Engineer: The target is a YabP/YqfC family sporulation protein from unclassified Oscillospiraceae.
Target sequence: MKHKISDSLRLPSDLTRGDMLVSVTGRHEIFVENYKGIIEYTDCRIMLSGKSGSVLLLGKGLSVVYYTGDEMKVEGTLDNICFLE
Starting antibody Fv: VH: EVQLVQSGAEVKKPGESLNISCKASGYSFTKYLIAWVRQLPGKGLEWMGIISPRDSRTRYSPSFQGQVTISADKSISTAYLQWRSLKASDSAVYYCARIEIIDKSLDLWGRGTLVTVSS VL: QSVLTQPPSVSGAPGQRVTISCAGSSSNDFERNDVYWYQQLPGTAPKLLIYGNDNRPSGVPDRFSGSKSGTSASLAITGLQAEDEADYYCQSLYSKGGASDVFGTGTKVTVL

Predicted starting complex, target first:
Amino acid sequence: MKHKISDSLRLPSDLTRGDMLVSVTGRHEIFVENYKGIIEYTDCRIMLSGKSGSVLLLGKGLSVVYYTGDEMKVEGTLDNICFLE
Amino acid sequence: EVQLVQSGAEVKKPGESLNISCKASGYSFTKYLIAWVRQLPGKGLEWMGIISPRDSRTRYSPSFQGQVTISADKSISTAYLQWRSLKASDSAVYYCARIEIIDKSLDLWGRGTLVTVSS
Amino acid sequence: QSVLTQPPSVSGAPGQRVTISCAGSSSNDFERNDVYWYQQLPGTAPKLLIYGNDNRPSGVPDRFSGSKSGTSASLAITGLQAEDEADYYCQSLYSKGGASDVFGTGTKVTVL
């Protein structure tokens, strides 16, 4: 609910906190915001570093569709999301 | 051995179509993105767009949206840049380059395809 | 609208240090994104020189170094050699306006 309320009110929560945001549509479309670096990239494992921890995407046929320095869109079949540290 | 091999130079007239190619060898084509970059005579480098060869999704620079078509055929590890109708202003060298996703660099470049469009 | 400004040219004698600036603007999110540098020798394709602001790929001599601070980045070439005579482009990654990347305006390095 907090992300929905923040988005509805146009609050700049991701800009002020710098937390990594992961949005998943079904199991096939993943959008990540505020990542700092890419630690690992394979078709079954994508590991991203953030301000205070890392996110590991586990799945099959994972492919980056596009990225910027802090935003990334991944498609494929997502099995797990692991938050580390 | 790891390389991008681009099709040869082209001399065309305005209004003609053109499809130039970029064949990858020595690496896994679908694990990287491909960018197309234009260099007008005596000018700098300009992004045209990128493609994900895995699913053929594209993203174009606003300056090139609707001007060219970028595509790929992953079965032959080849990316393409296509014009429906060339203009004299399309005369340039066109590069394909591989994007290394981890560091986001253009770490491998083709030698370029010179396209000359004259009336 | 997205432009990375570089000086059109710089020059130096062999053995000298030259620097090339690359200036972005706050509207391009330059401060939040990494900068890359490419070398283009006359008549050849560009080649990756620096990635992630200050990292050299294998095979790039350590006399090339990059740095970034705020809205500006810099490429330094120490011990300038005749073979360094080329065009140099900075590049930054961002998605605003529908573009994936922006190249700088380019700098010609001349070795005197």

Analyst: All structures and binding outcomes here are computed predictions, not measurements.

Engineer: Numbering sequentially along each chain, what happens with phenylalanine in place of VH Ile101, in CDR-H3?

Analyst: Predicted binding is weaker than for the starting design, our reference. Ile101 rests against the target's Tyr41, Val64 and Tyr67, whereas the variant has no reliable binding position. A rigid ring may fit this hydrophobic patch poorly.

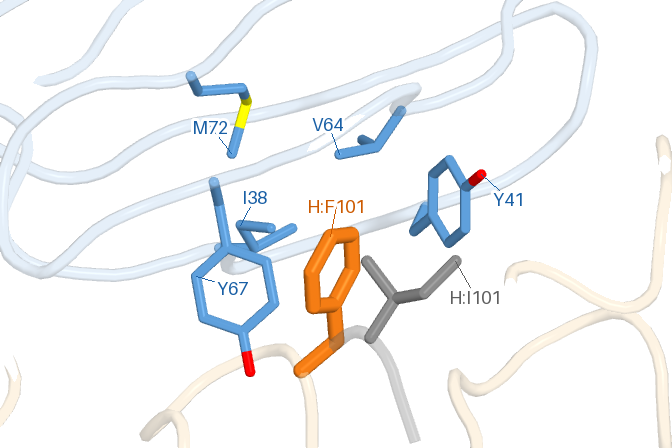
Phenylalanine (orange) in place of VH Ile101 (gray), with target Tyr41, Val64 and Tyr67 in blue. These views use one predicted model apiece and draw its polar contacts as dashes; the discussion ignores those that don't recur across predictions.

Engineer: And arginine in place of VH Asp55, in CDR-H2?

Analyst: Predicted affinity increases, and this becomes the reference. Aspartate sits near the target's Glu75, negative against negative. Arginine removes that likely repulsion, lies against target Val65 and Glu75, and hydrogen-bonds to the Gly61 backbone. Both its charge and its reach may help.

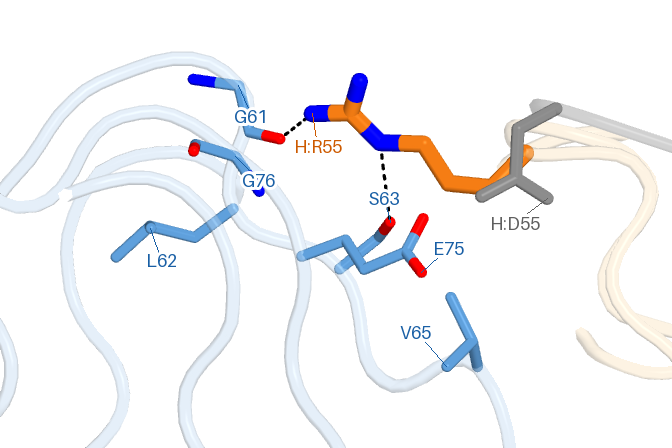
Arginine in place of VH Asp55, with target Gly61, Val65 and Glu75.

Engineer: What does threonine in place of VH Ile102 do in CDR-H3?

Analyst: It is predicted to be tolerated, with no clear gain, so the reference stays. Isoleucine leans on the target's Ile38 and Tyr41, which the smaller threonine only grazes. VL Leu93 also loses touch with target Gly69. Close packing at 102 seems dispensable.

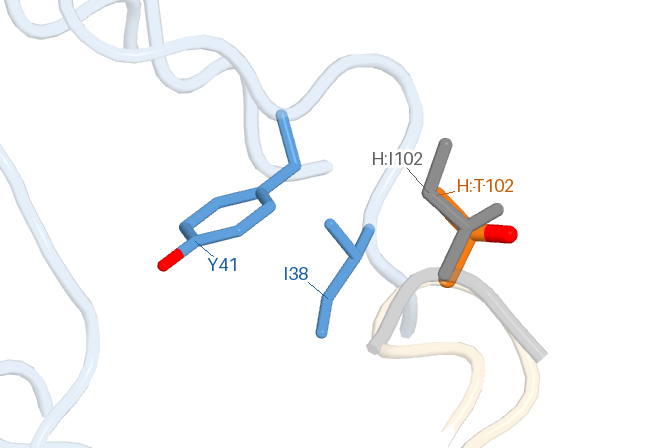
Threonine in place of VH Ile102, with target Ile38 and Tyr41.

Engineer: Further along that loop, how does tyrosine in place of VH Lys104 fare?

Analyst: Predicted binding is much weaker. Lysine lies against the target's Tyr35 and Tyr67 and hydrogen-bonds to Tyr35 and the Gly69 backbone. With tyrosine, the complex cannot be modelled convincingly. A stiff, neutral ring probably cannot reproduce the reach of a flexible, charged chain.

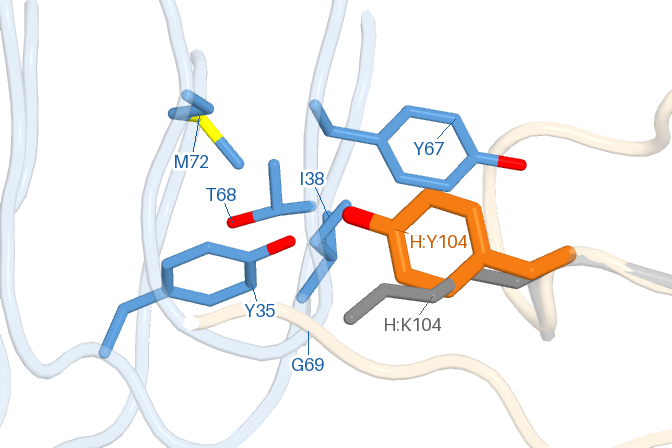
Tyrosine in place of VH Lys104, overlaid on the reference pose with target Tyr35, Tyr67 and Gly69.

Engineer: What about valine in place of VH Lys104?

Analyst: Predicted affinity falls sharply, and again no dependable arrangement emerges. Valine is short and its side chain cannot make lysine's hydrogen bonds, which suggests that bulk alone is not the difficulty here.

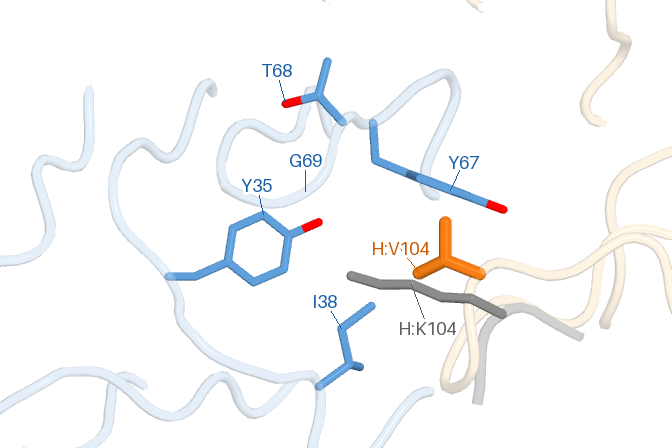
Valine in place of VH Lys104, with target Tyr35, Tyr67 and Gly69.

Engineer: The next step puts tryptophan in place of VH Ile101.

Analyst: The modelled interface deteriorates severely. The reference isoleucine nestles against target Tyr41, while the variant's placement is uncertain. Together with phenylalanine, this suggests that the site has little room for an aromatic ring.

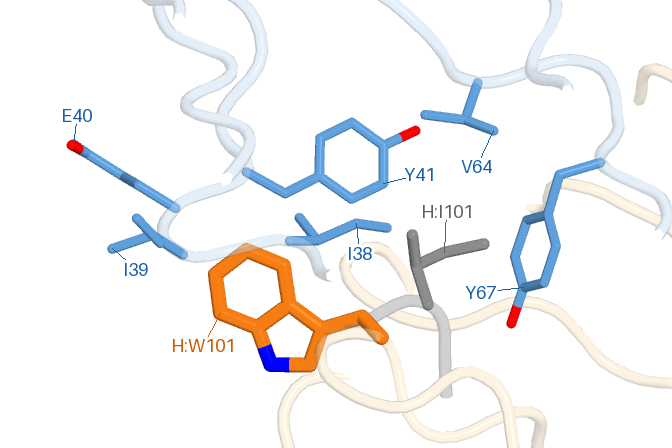
Tryptophan in place of VH Ile101, with target Ile38, Tyr41, Val64 and Tyr67.

Engineer: In CDR-H1, what comes of aspartate in place of VH Leu33?

Analyst: That is predicted to be highly damaging. Leucine meets the target's Tyr67, and with aspartate there is no trustworthy model of the complex. The likely cost is lost hydrophobic contact, plus a charge that would have to shed water beside the ring.

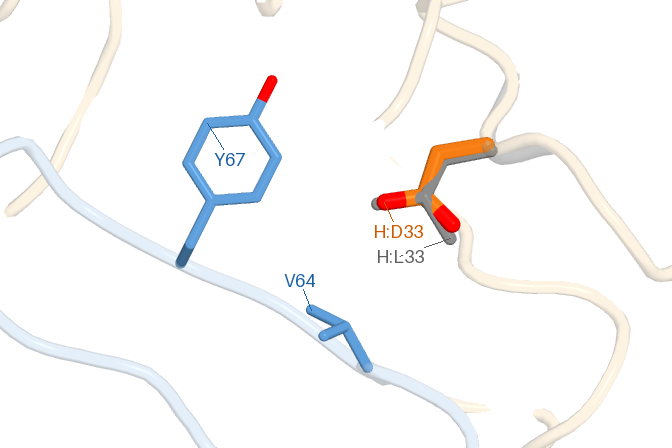
Aspartate in place of VH Leu33, overlaid on the reference pose with target Val64 and Tyr67.

Engineer: How about arginine in place of VH Lys104?

Analyst: Predicted binding is stronger, so the substitution joins Arg55 in the reference. Arginine keeps the hydrogen bond to target Tyr35 and the contact with Tyr67. Its backbone partner on the target is Lys36 instead of Gly69, and it rests on Ile38 instead of Tyr35. VL Asn33 also comes against target Gly69. Arginine's longer reach and broad hydrogen-bonding tip plausibly suit this site, where backbone groups are available.

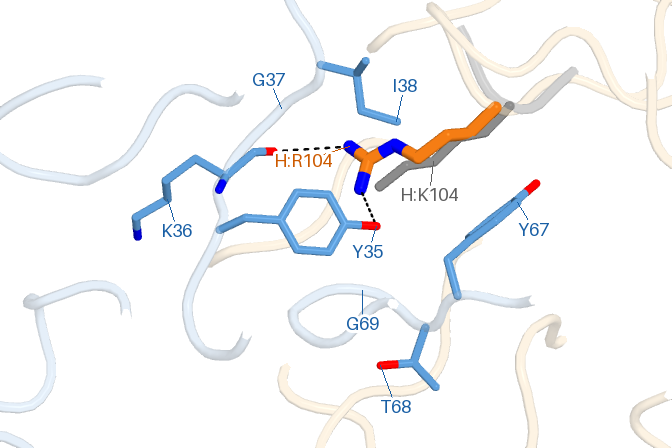
Arginine in place of VH Lys104, with target Tyr35, Lys36, Ile38, Tyr67 and Gly69.

Engineer: What follows from serine in place of VH Ile99, near the start of CDR-H3?

Analyst: Predicted affinity is far lower. Ile99 also presses against the target's Tyr67, and the serine variant has no well-defined binding mode. A small polar residue presumably leaves the ring poorly covered, and it may support the loop less well.

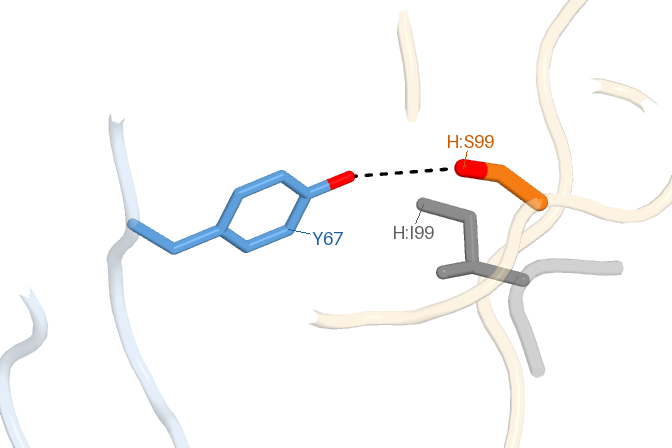
Serine in place of VH Ile99, with target Tyr67.

Engineer: And arginine in place of VH Ile102?

Analyst: Predicted binding is much weaker. Isoleucine touches target Glu40 and Tyr41 in this reference; arginine keeps only Tyr41 and forms no salt bridge with Glu40. VH Leu33 gains contact with target Val64, but VH Arg54 loses a salt bridge to target Asp43, and VH Arg104 its bond to the Lys36 backbone. Since threonine is tolerated, length or charge may be disturbing the wider fit.

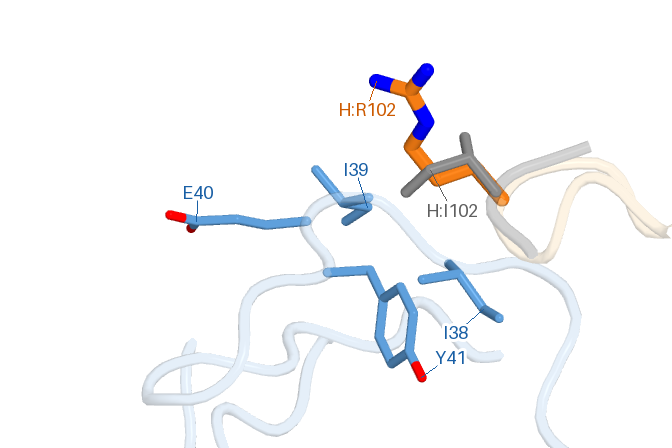
Arginine in place of VH Ile102, with target Ile38, Glu40 and Tyr41.

Engineer: Back in CDR-H2, what about tyrosine in place of VH Arg55?

Analyst: The modelled interface improves, and tyrosine is carried forward with Arg104. It retains the hydrogen bond to the target's Gly61 backbone and the contact with Glu75. It gives up arginine's Ser63 hydrogen bond and Val65 contact, settling against Ser63 and Gly76. VH Ser52 gains a hydrogen bond to the target's Val64 backbone and VH Ile102 touches Ile38, while VL Asn33 leaves Gly69. Positive charge therefore seems unnecessary at 55; a sizeable, non-acidic side chain that can hydrogen-bond may be what counts.

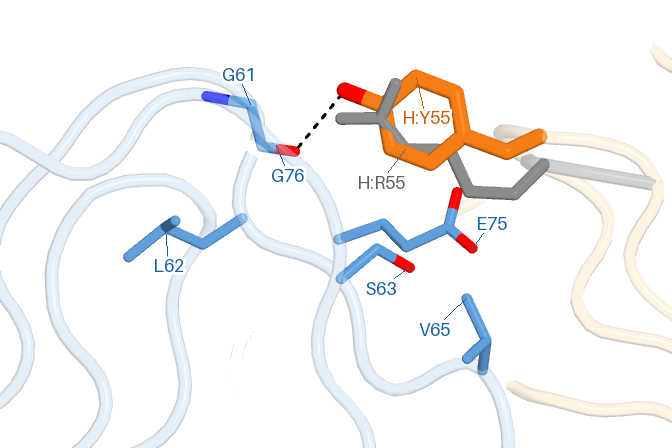
Tyrosine in place of VH Arg55, with target Gly61, Ser63, Glu75 and Gly76.

Engineer: What happens with leucine in place of VH Arg104?

Analyst: Predicted affinity decreases. Leucine preserves the contacts with target Ile38 and Tyr67 but loses the hydrogen bonds that arginine makes in this reference, to Tyr35 and the backbones of Lys36 and Gly69. The VH Ser52 bond to target Val64 goes too. VL Leu93 reaches target Thr68, and VL Arg32 approaches the like-charged Lys36. Hydrophobic contact apparently does only part of the job at 104.

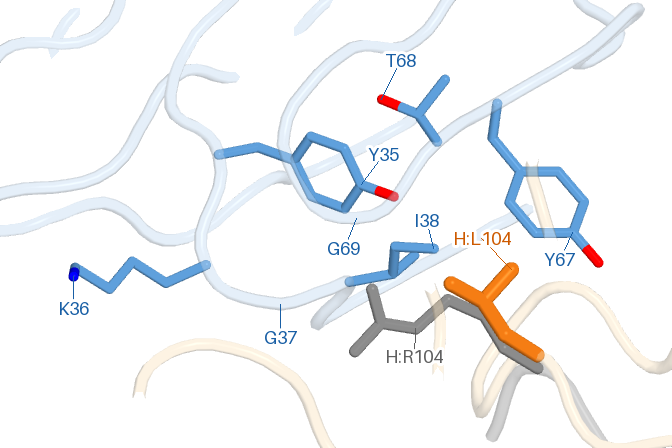
Leucine in place of VH Arg104, with target Tyr35, Lys36, Ile38, Tyr67 and Gly69.

Engineer: Over in CDR-L2, what does lysine in place of VL Asn55 do?

Analyst: Predicted affinity is essentially unchanged, and the reference stands. Neither residue makes a consistent contact with the target, so the added charge probably has nothing to engage.

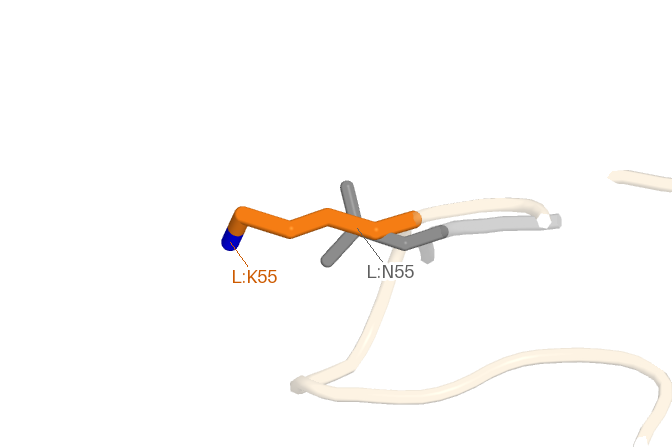
Lysine in place of VL Asn55, with no target residue near enough to draw.

Engineer: And proline in place of VL Leu93, in CDR-L3?

Analyst: The modelled interface deteriorates greatly. Leucine spans the target's Tyr67 and Gly69, while proline touches only Gly69. VL Asn33 regains contact with Gly69, but VH Arg104 loses its bond to the target's Lys36 backbone. Uncovering Tyr67 is a likely cause, though proline may also distort the loop.

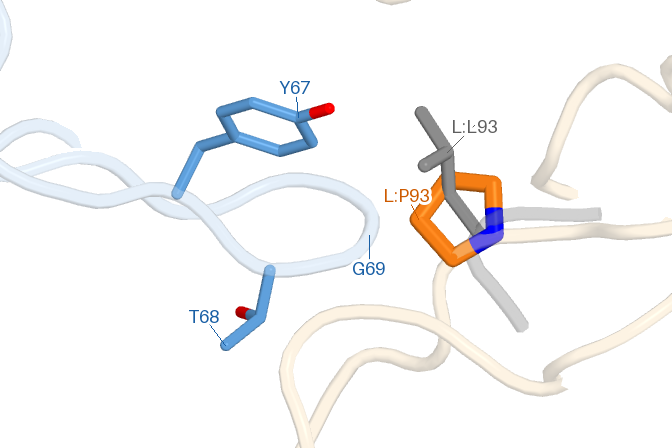
Proline in place of VL Leu93, with target Tyr67, Thr68 and Gly69.

Engineer: How does histidine in place of VH Arg57 fare in CDR-H2?

Analyst: Predicted binding is weaker. Both residues lie against target Val65 and Glu75, but arginine's salt bridge to Glu75 becomes a hydrogen bond. VH Ser52 gains a bond to target Ser63, VH Ile101 trades target Val64 for Ile38, and VH Ile102 leaves Tyr41. Histidine is mostly neutral, so the missing charge pair is a plausible cause, alongside those shifts.

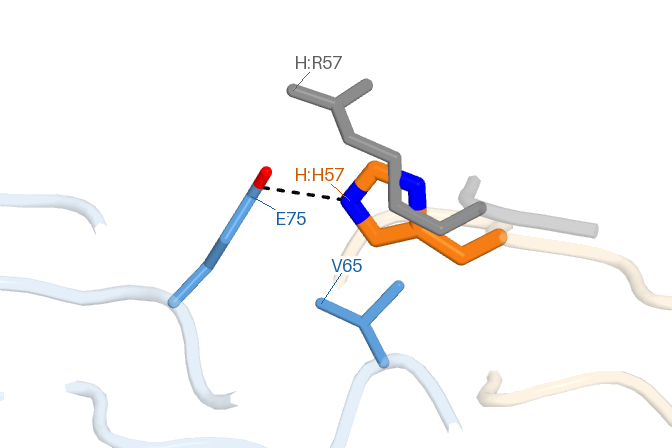
Histidine in place of VH Arg57, with target Val65 and Glu75.

Engineer: In CDR-L1, what about lysine in place of VL Arg32?

Analyst: It is predicted to be tolerated, without a clear advantage, and is not kept. The reference arginine only brushes target Asp70, whereas lysine forms a salt bridge with it. That extra pairing brings no evident benefit, perhaps because water competes for it.

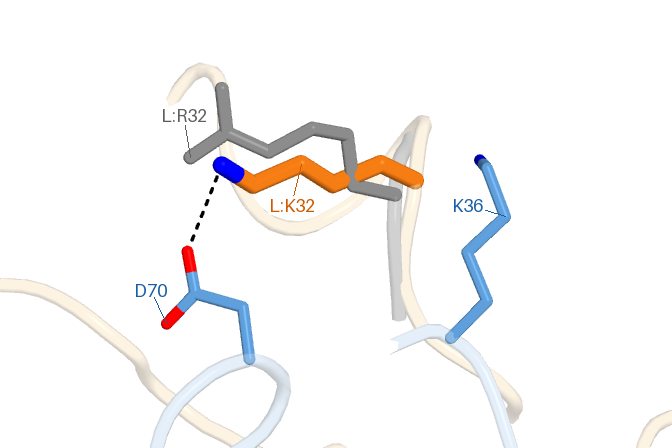
Lysine in place of VL Arg32, with target Lys36 and Asp70.

Engineer: What comes of proline in place of VH Arg104?

Analyst: Predicted affinity is far lower, and the variant cannot be placed on the target with any certainty. Proline's side chain can neither replace the hydrogen bonds to target Tyr35, Lys36 and Gly69 nor readily span Ile38 and Tyr67. It may also bend CDR-H3.

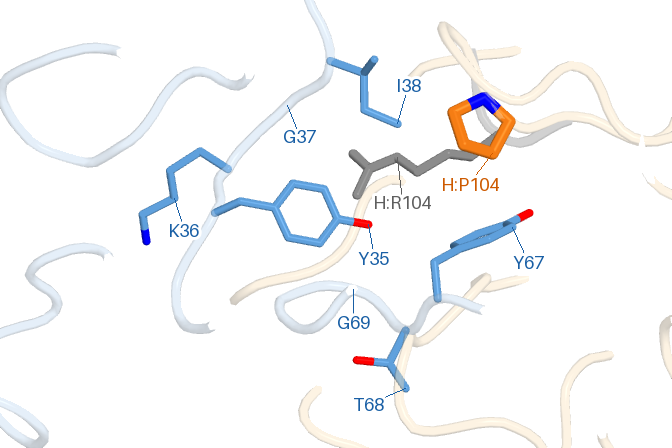
Proline in place of VH Arg104, overlaid on the reference pose with target Tyr35, Lys36, Ile38, Tyr67 and Gly69.

Engineer: Which design is best overall?

Analyst: The one with tyrosine in place of VH Asp55 and arginine in place of VH Lys104. Its predicted binding is much stronger than the starting design's, though the modelled interface carries only moderate confidence.
Final sequences: VH: EVQLVQSGAEVKKPGESLNISCKASGYSFTKYLIAWVRQLPGKGLEWMGIISPRYSRTRYSPSFQGQVTISADKSISTAYLQWRSLKASDSAVYYCARIEIIDRSLDLWGRGTLVTVSS VL: QSVLTQPPSVSGAPGQRVTISCAGSSSNDFERNDVYWYQQLPGTAPKLLIYGNDNRPSGVPDRFSGSKSGTSASLAITGLQAEDEADYYCQSLYSKGGASDVFGTGTKVTVL

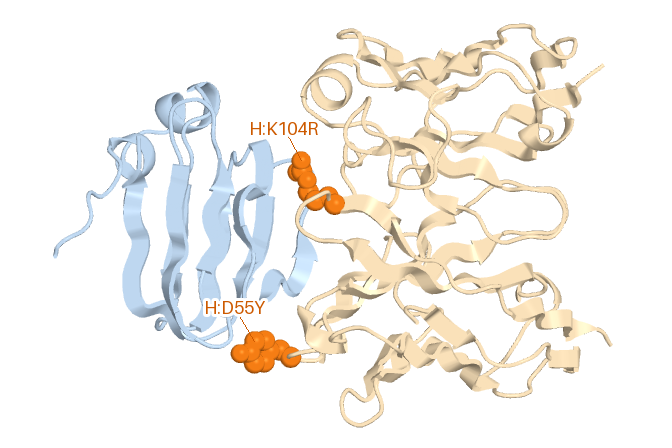
The final complex, with the target pale blue, the binder pale orange and the substituted side chains as orange spheres.

Engineer: So what does this target want from a binder?

Analyst: The predictions favor aliphatic side chains around the target's strand residue Tyr67, supplied by VH Leu33, VH Ile99 and VL Leu93, with VH Ile101 against neighbouring Tyr41 and Val64. At VH 104 they favor a long, positively charged hydrogen-bond donor, arginine ahead of lysine, reaching target Tyr35 and the nearby backbone. Around target Glu75, they favor arginine at VH 57 for the salt bridge and tyrosine at VH 55 for surface contact and the Gly61 backbone bond.

They argue against aspartate at VH 33 or 55, serine at VH 99, large aromatic rings at VH 101, arginine at VH 102, the uncharged replacements tried at VH 104, and proline at VL 93. There appears to be more freedom in threonine at VH 102 and lysine at VL 32 or 55, each of which leaves predicted affinity about the same.